Student: The target is a DUF3842 family protein from the Terrabacteria group: MVIAVIDGMGGGLGVQLVSLLSAQLASKVEIIALGTNALATNNMVRAGAHRGATGENAVIVSIRKVDLVTGPIGIVIPNAMMGEITPQIATAIAGCDARKVLLPVNQNHVEIIGLDARPMAAVIKDAVFRISEIVKEGAAQ

The starting nanobody, numbered sequentially like the target, is: QLQLVESGGGLVQAGGSMRLSCAASRNYDSFQMGWHRQAPGKQRELVAKIVLGLPFYADSVKGRFTISRDNTKNTVYLQMNSLKVEDTAVYYCAAVSLSNAEEYWGQGTQVTVSS

Predicted structure:
Amino acid sequence: MVIAVIDGMGGGLGVQLVSLLSAQLASKVEIIALGTNALATNNMVRAGAHRGATGENAVIVSIRKVDLVTGPIGIVIPNAMMGEITPQIATAIAGCDARKVLLPVNQNHVEIIGLDARPMAAVIKDAVFRISEIVKEGAAQ
Amino acid sequence: QLQLVESGGGLVQAGGSMRLSCAASRNYDSFQMGWHRQAPGKQRELVAKIVLGLPFYADSVKGRFTISRDNTKNTVYLQMNSLKVEDTAVYYCAAVSLSNAEEYWGQGTQVTVSS
Repeated sequence: MVIAVIDGMGGGLGVQLVSLLSAQLASKVEIIALGTNALATNNMVRAGAHRGATGENAVIVSIRKVDLVTGPIGIVIPNAMMGEITPQIATAIAGCDARKVLLPVNQNHVEIIGLDARPMAAVIKDAVFRISEIVKEGAAQ
Repeated sequence: QLQLVESGGGLVQAGGSMRLSCAASRNYDSFQMGWHRQAPGKQRELVAKIVLGLPFYADSVKGRFTISRDNTKNTVYLQMNSLKVEDTAVYYCAAVSLSNAEEYWGQGTQVTVSS
């Protein structure tokens, strides 16, 4: 199973996702870091991703080849992350066949109703727990 | 600038217990804390770490070692029980930034387990 972690800006949420995914699942899955910029990519690779690639075309090409995509929900929102999420990136991620486990955080001009007031660390743990279940389900079949 | 200082190492008989401490120079909430060790002639290996509050252990130490932290003292502990001769190594405290994965290392403390 191949998991893409996608982030932009400084990659901080992506670093935390990769850190926990790597600690919990690295022997069972391949983790690919996909950054909208080199800083985000490098930080995620340092955190334990097996490989990384940077930029719009790298994201678009790579997500066709993965089983699961995870990251902040902004990766499917055009012009999110100060414009680092191009419309082409958002469209490609939202429309790909990979399963999506997205962390629901508010974005500029987008309010997500129903979010709990929980620390981001708790949200990340829930996301990784859900991904772990998906990995187990795939292995049992 | 995160400085890490290990303490508590020394000589202990097999079957004994020892607790290592790692004092951080400042608050480490933005870091993932852990312990590594390097035995003579071997590569440095992970012993234990805390990732987002969850502990993880190498298979060789599960059930014998416990990582914990006291956030009020900026200190991370490694409780080592049922020590074996093969646990003999230099033990290093490590901190990994949650923002950019930069690594900070202590100087290490020697643990020697005698038979």

Tutor: All structures and binding effects here are computed predictions, not experimental findings.

Student: The binder's Ser97, in CDR3, only grazes target Val15. Is S97Y likely to harm binding?

Tutor: Yes, it's predicted to be very harmful. No reliable binding position emerges, perhaps because tyrosine is too bulky here.

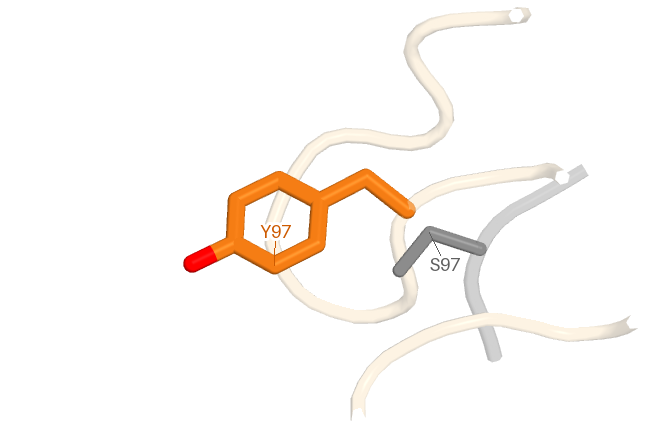
S97Y, with the old side chain gray and the new orange; target residues, blue elsewhere, are too distant to appear. Throughout, dashed lines are the polar contacts of just the one model drawn; the text goes by what most predictions agree on, which may be fewer bonds.

Student: L52G+S97R also changes CDR2's Leu52, which touches target Gln16, Leu20 and Ile124 and makes a backbone hydrogen bond to Lys125. Is this variant a stronger binder?

Tutor: No, it's modelled as far weaker, with no trustworthy placement. Glycine removes a hydrophobic side chain and arginine adds bulk, so either could be responsible.

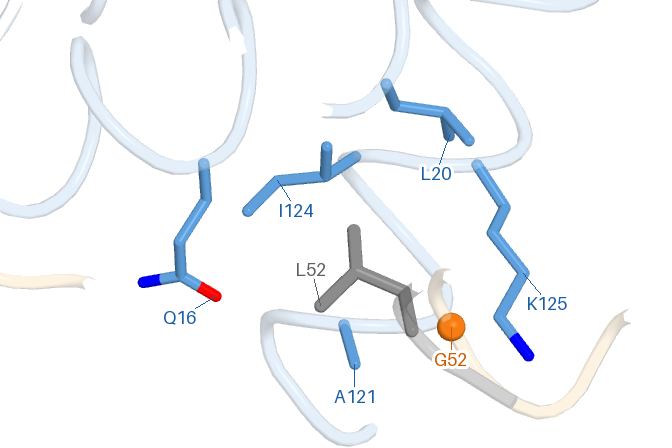
L52G overlaid on the earlier pose, with target Gln16, Leu20, Ile124 and Lys125.

Student: Binder Gln32 brushes target Ser19, Val51 meets Ser19 and Leu20, Asn100 skims Asn43 and Arg46, and Ala101 rests on Arg46 and Ala47. Would dropping Q32V+V51I+N100S+A101G mean missing a better binder?

Tutor: No, drop it; predicted binding declines sharply. The complex is uncertain, and no single swap can be blamed.

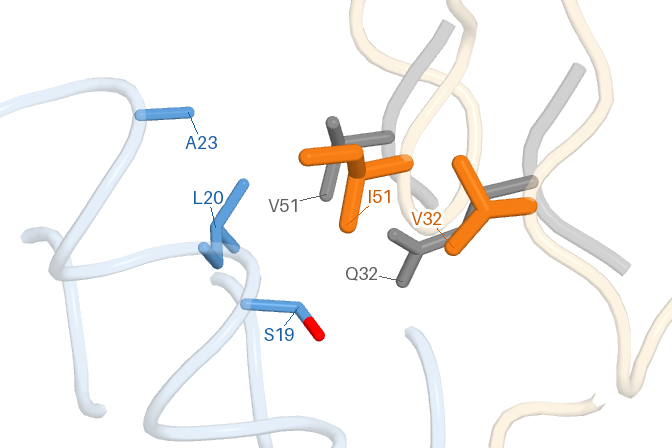
V51I and Q32V, with target Ser19, Leu20 and Ala23.

Student: CDR2's Lys49 lies against target Ala23. How does K49L compare with the best design so far?

Tutor: It's expected to bind much more weakly, without a clear docking position. Leucine may lack the reach or charge needed there.

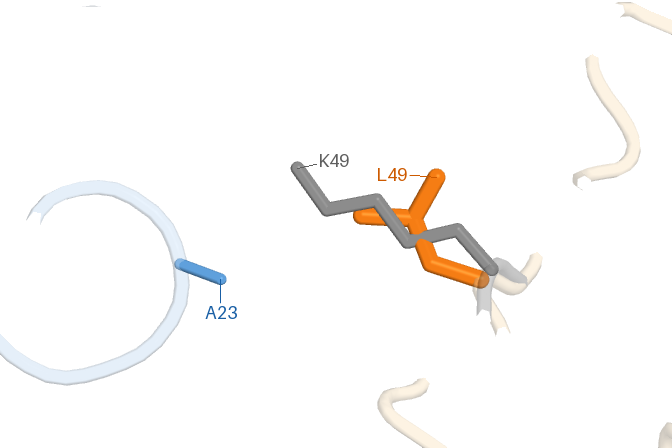
K49L overlaid on the earlier pose, with target Ala23.

Student: CDR3's Glu102 forms a salt bridge with target Arg46. Does E102V strengthen the binder's hold?

Tutor: No, predicted binding stays roughly where it was, so Glu102 remains. Valine makes no lasting contact, binder Ala101 leaves target Arg46 and Ala47, and Leu52 leaves Ile124. Gains may compensate: binder Leu98 reaches target Ser19, and Asn100 hydrogen-bonds to Arg46's backbone.

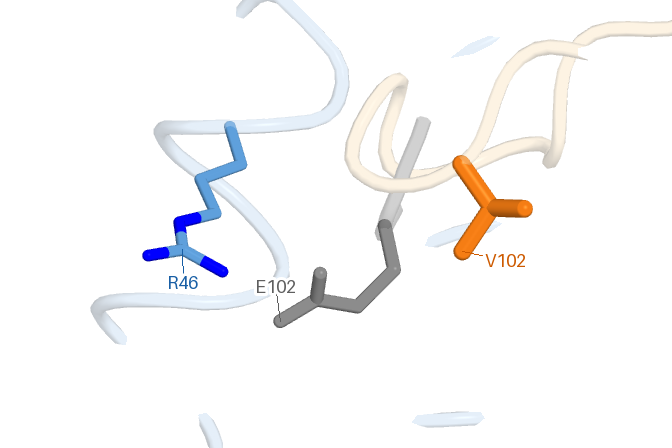
E102V, with target Arg46.

Student: CDR3's Asn100 only skims target Asn43 and Arg46. Is N100R likely to be harmful?

Tutor: Yes, computed binding is weaker, and the placement is unreliable. A positive charge near target Arg46 may be unwelcome.

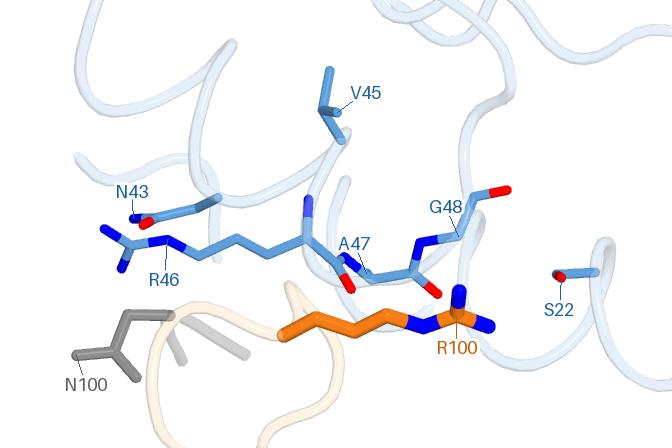
N100R overlaid on the earlier pose, with target residues including Asn43, Arg46 and Ala47.

Student: N100S shrinks that same asparagine. Is this variant a stronger binder?

Tutor: No, it's predicted to be far weaker, with no convincing complex. Since larger and smaller residues both lose, asparagine's particular hydrogen-bonding geometry may matter.

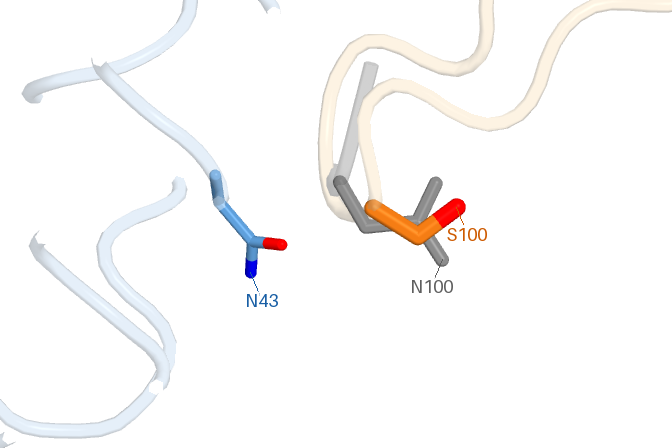
N100S overlaid on the earlier pose, with target Asn43.

Student: L52R+N100R replaces the leucine against target Gln16, Leu20 and Ile124, plus the asparagine near Arg46. Would skipping it mean missing a better binder?

Tutor: No, modelled binding falls steeply, and the docking is unclear. N100R already hurts alone, and binder Arg52 might add the cost of a charge among hydrophobic neighbors.

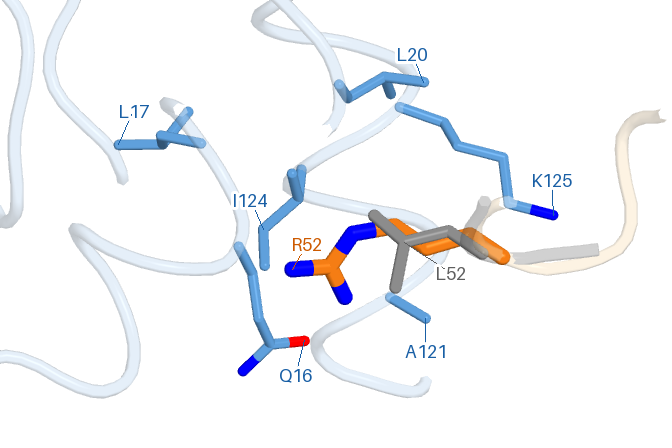
L52R overlaid on the earlier pose, with target Gln16, Leu20, Ile124 and Lys125.

Student: CDR2's Val51 sits against target Ser19 and Leu20. How does V51I compare with the best design so far, still the starting one?

Tutor: It's predicted to bind much more tightly and is carried forward. Isoleucine touches the same residues, while binder Asn100 gains a backbone hydrogen bond to target Arg46. The extra carbon may improve the fit against the helix in this particular design.

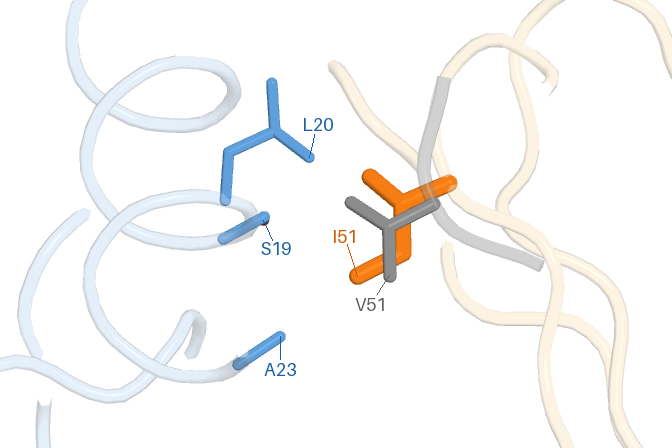
V51I, with target Ser19, Leu20 and Ala23.

Student: Binder Leu52 now contacts target Leu20, Ile124 and Lys125, keeping its backbone hydrogen bond. Does L52I strengthen the hold?

Tutor: No, computed binding gets far weaker, with no dependable placement. Isoleucine is also hydrophobic but branches nearer the backbone, suggesting that shape matters.

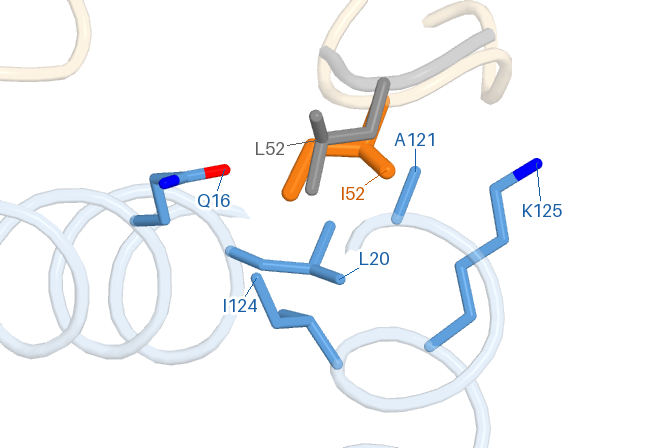
L52I, with target Gln16, Leu20, Ile124 and Lys125.

Student: In CDR3, Leu98 touches target Gln16, Ser99 grazes Gly10 through Gly12, Val15 and Asn43, and Asn100 bonds to Arg46. Is L52I+L98K+S99T+N100P likely to be harmful?

Tutor: Yes, severely so in the prediction, which leaves the complex unresolved. L52I alone could account for that, though proline might also distort the loop.

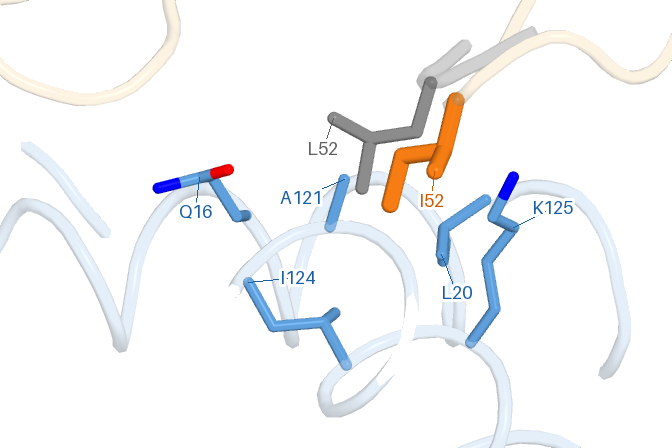
L52I from this variant overlaid on the earlier pose, with target Leu20, Ile124 and Lys125.

Student: L52Q changes that leucine against target Leu20, Ile124 and Lys125 to glutamine. Is it a stronger binder?

Tutor: No, it's expected to be much weaker, and its position is uncertain. A polar amide probably substitutes poorly for leucine's hydrophobic fit.

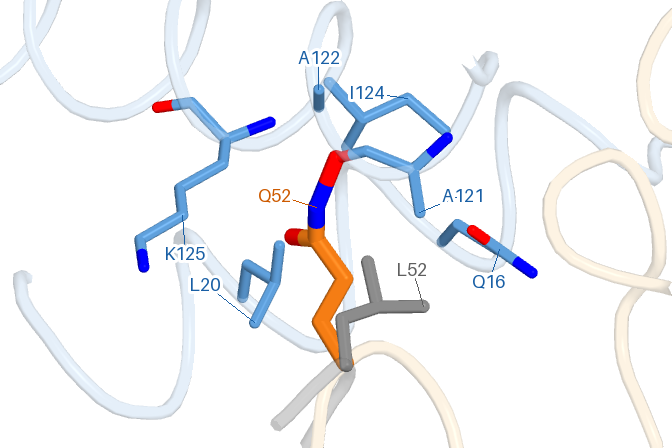
L52Q, with target Gln16, Leu20, Ile124 and Lys125.

Student: S99K+N100S alters the serine beside the target's glycine loop and the asparagine bonded to target Arg46. If I drop it, do I miss a better binder?

Tutor: No, predicted binding declines greatly, with no credible docking. Lysine may crowd that loop, but N100S is already damaging in the starting design.

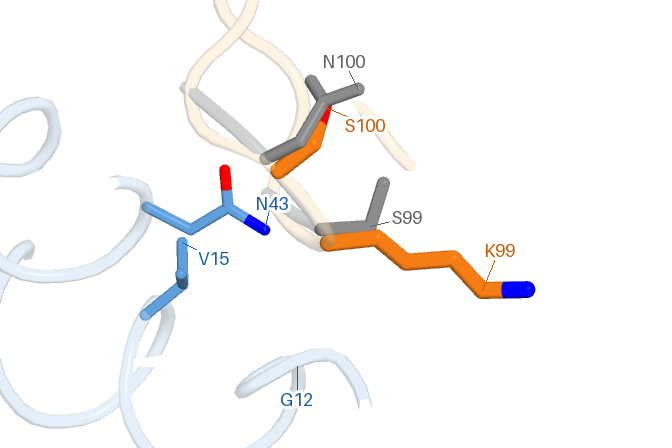
S99K+N100S, with target Gly12, Val15 and Asn43.

Student: Binder Gln32 and Glu103 lightly touch target Ser19 and Arg46, respectively; Ile51 meets Ser19 and Leu20, and Leu98 meets Gln16. How does Q32N+I51V+L98N+E103K compare with the best design so far?

Tutor: It's modelled to bind more tightly, so all four swaps carry forward. Lys103 has no persistent contact, and the others keep their partners. Binder Leu52 regains target Gln16, and Leu54 reaches Leu20. CDR2 may sit better, but no individual swap can take the credit.

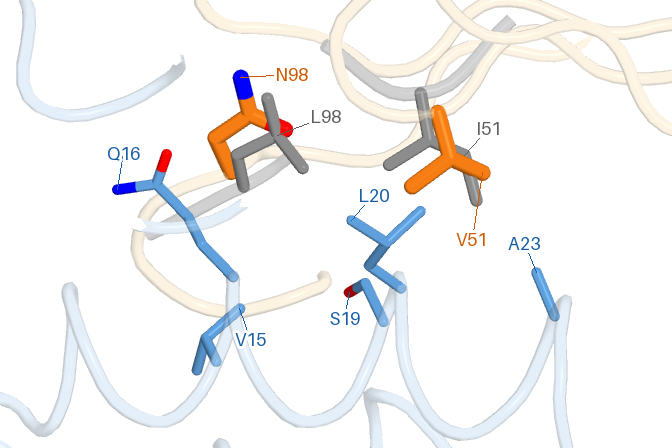
I51V and L98N, with target Gln16, Ser19 and Leu20.

Student: CDR1's Tyr28 has no stable target contact, and binder Asn98 touches target Gln16. Does Y28I+N98L strengthen the hold?

Tutor: Yes, it strengthens predicted binding and becomes the best design so far. Ile28 makes no lasting contact either, and Leu98 still meets Gln16, so the contacts don't explain the gain or show which swap supplies it.

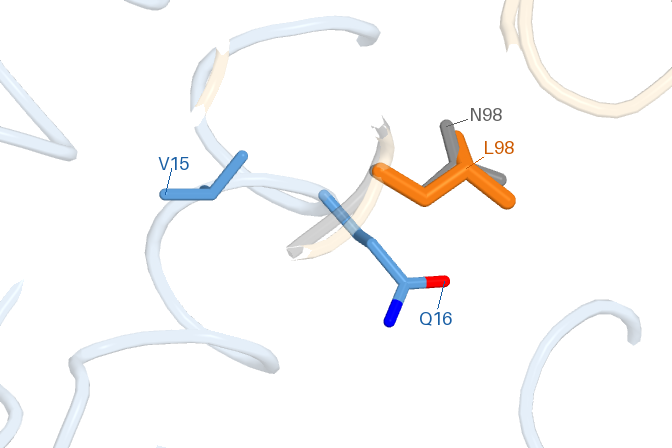
N98L, with target Val15 and Gln16.

Student: Binder Val51 contacts target Ser19 and Leu20, Leu54 contacts Leu20 and Lys125, Leu98 meets Gln16, and Ala101 rests on Arg46 and Ala47. Is V51I+L54M+L98N+A101G likely to be harmful?

Tutor: Yes, it's predicted to be very harmful and isn't kept. Ile51, Met54 and Asn98 retain those partners, but Gly101 merely brushes target Val15, Asn43, Arg46 and Ala47. Binder Asn100 gains target Asn43, while Leu52 loses Leu20. Looser packing may be the cause, though the swaps can't be separated.

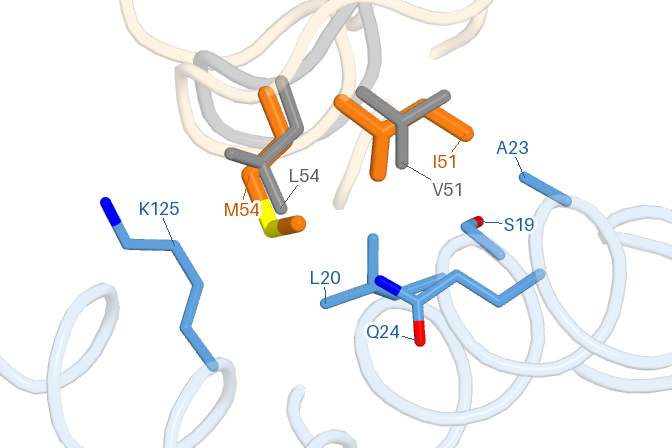
V51I and L54M, with target Ser19, Leu20, Ala23, Gln24 and Lys125.

Student: Which design ranks highest overall?

Tutor: The one carrying Y28I+Q32N+E103K, predicted to bind far better than the start: QLQLVESGGGLVQAGGSMRLSCAASRNIDSFNMGWHRQAPGKQRELVAKIVLGLPFYADSVKGRFTISRDNTKNTVYLQMNSLKVEDTAVYYCAAVSLSNAEKYWGQGTQVTVSS

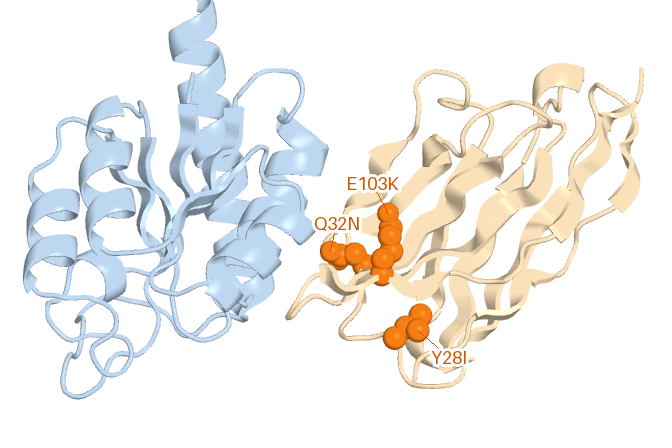
The final complex, with the target pale blue, the binder pale orange and side chains differing from the start as orange spheres.

Student: What does this target want from a binder?

Tutor: The predictions favor a largely hydrophobic CDR2 against the target's helices. In the confidently modelled final interface, binder Val51, Leu52, Leu54 and Phe56 gather around target Leu20, with Phe56 also covering Ala23 and Gln24, and Lys49 touching Ala23. Binder position 52 favors leucine, which meets target Ile124 and makes a backbone hydrogen bond to Lys125. Position 51 takes valine or isoleucine, depending on the rest of the design.

In CDR3, they favor small serines at 97 and 99, leucine or possibly asparagine at 98 against target Gln16, Asn100 bonded to Arg46, and Ala101 against Arg46 and Ala47. Binder Glu102's salt bridge looks dispensable. Ile28, Asn32 and Lys103 help as a set despite little direct contact.

They disfavor tyrosine at 97, leucine at 49, and every tested replacement of Leu52 or Asn100, even one as conservative as leucine to isoleucine.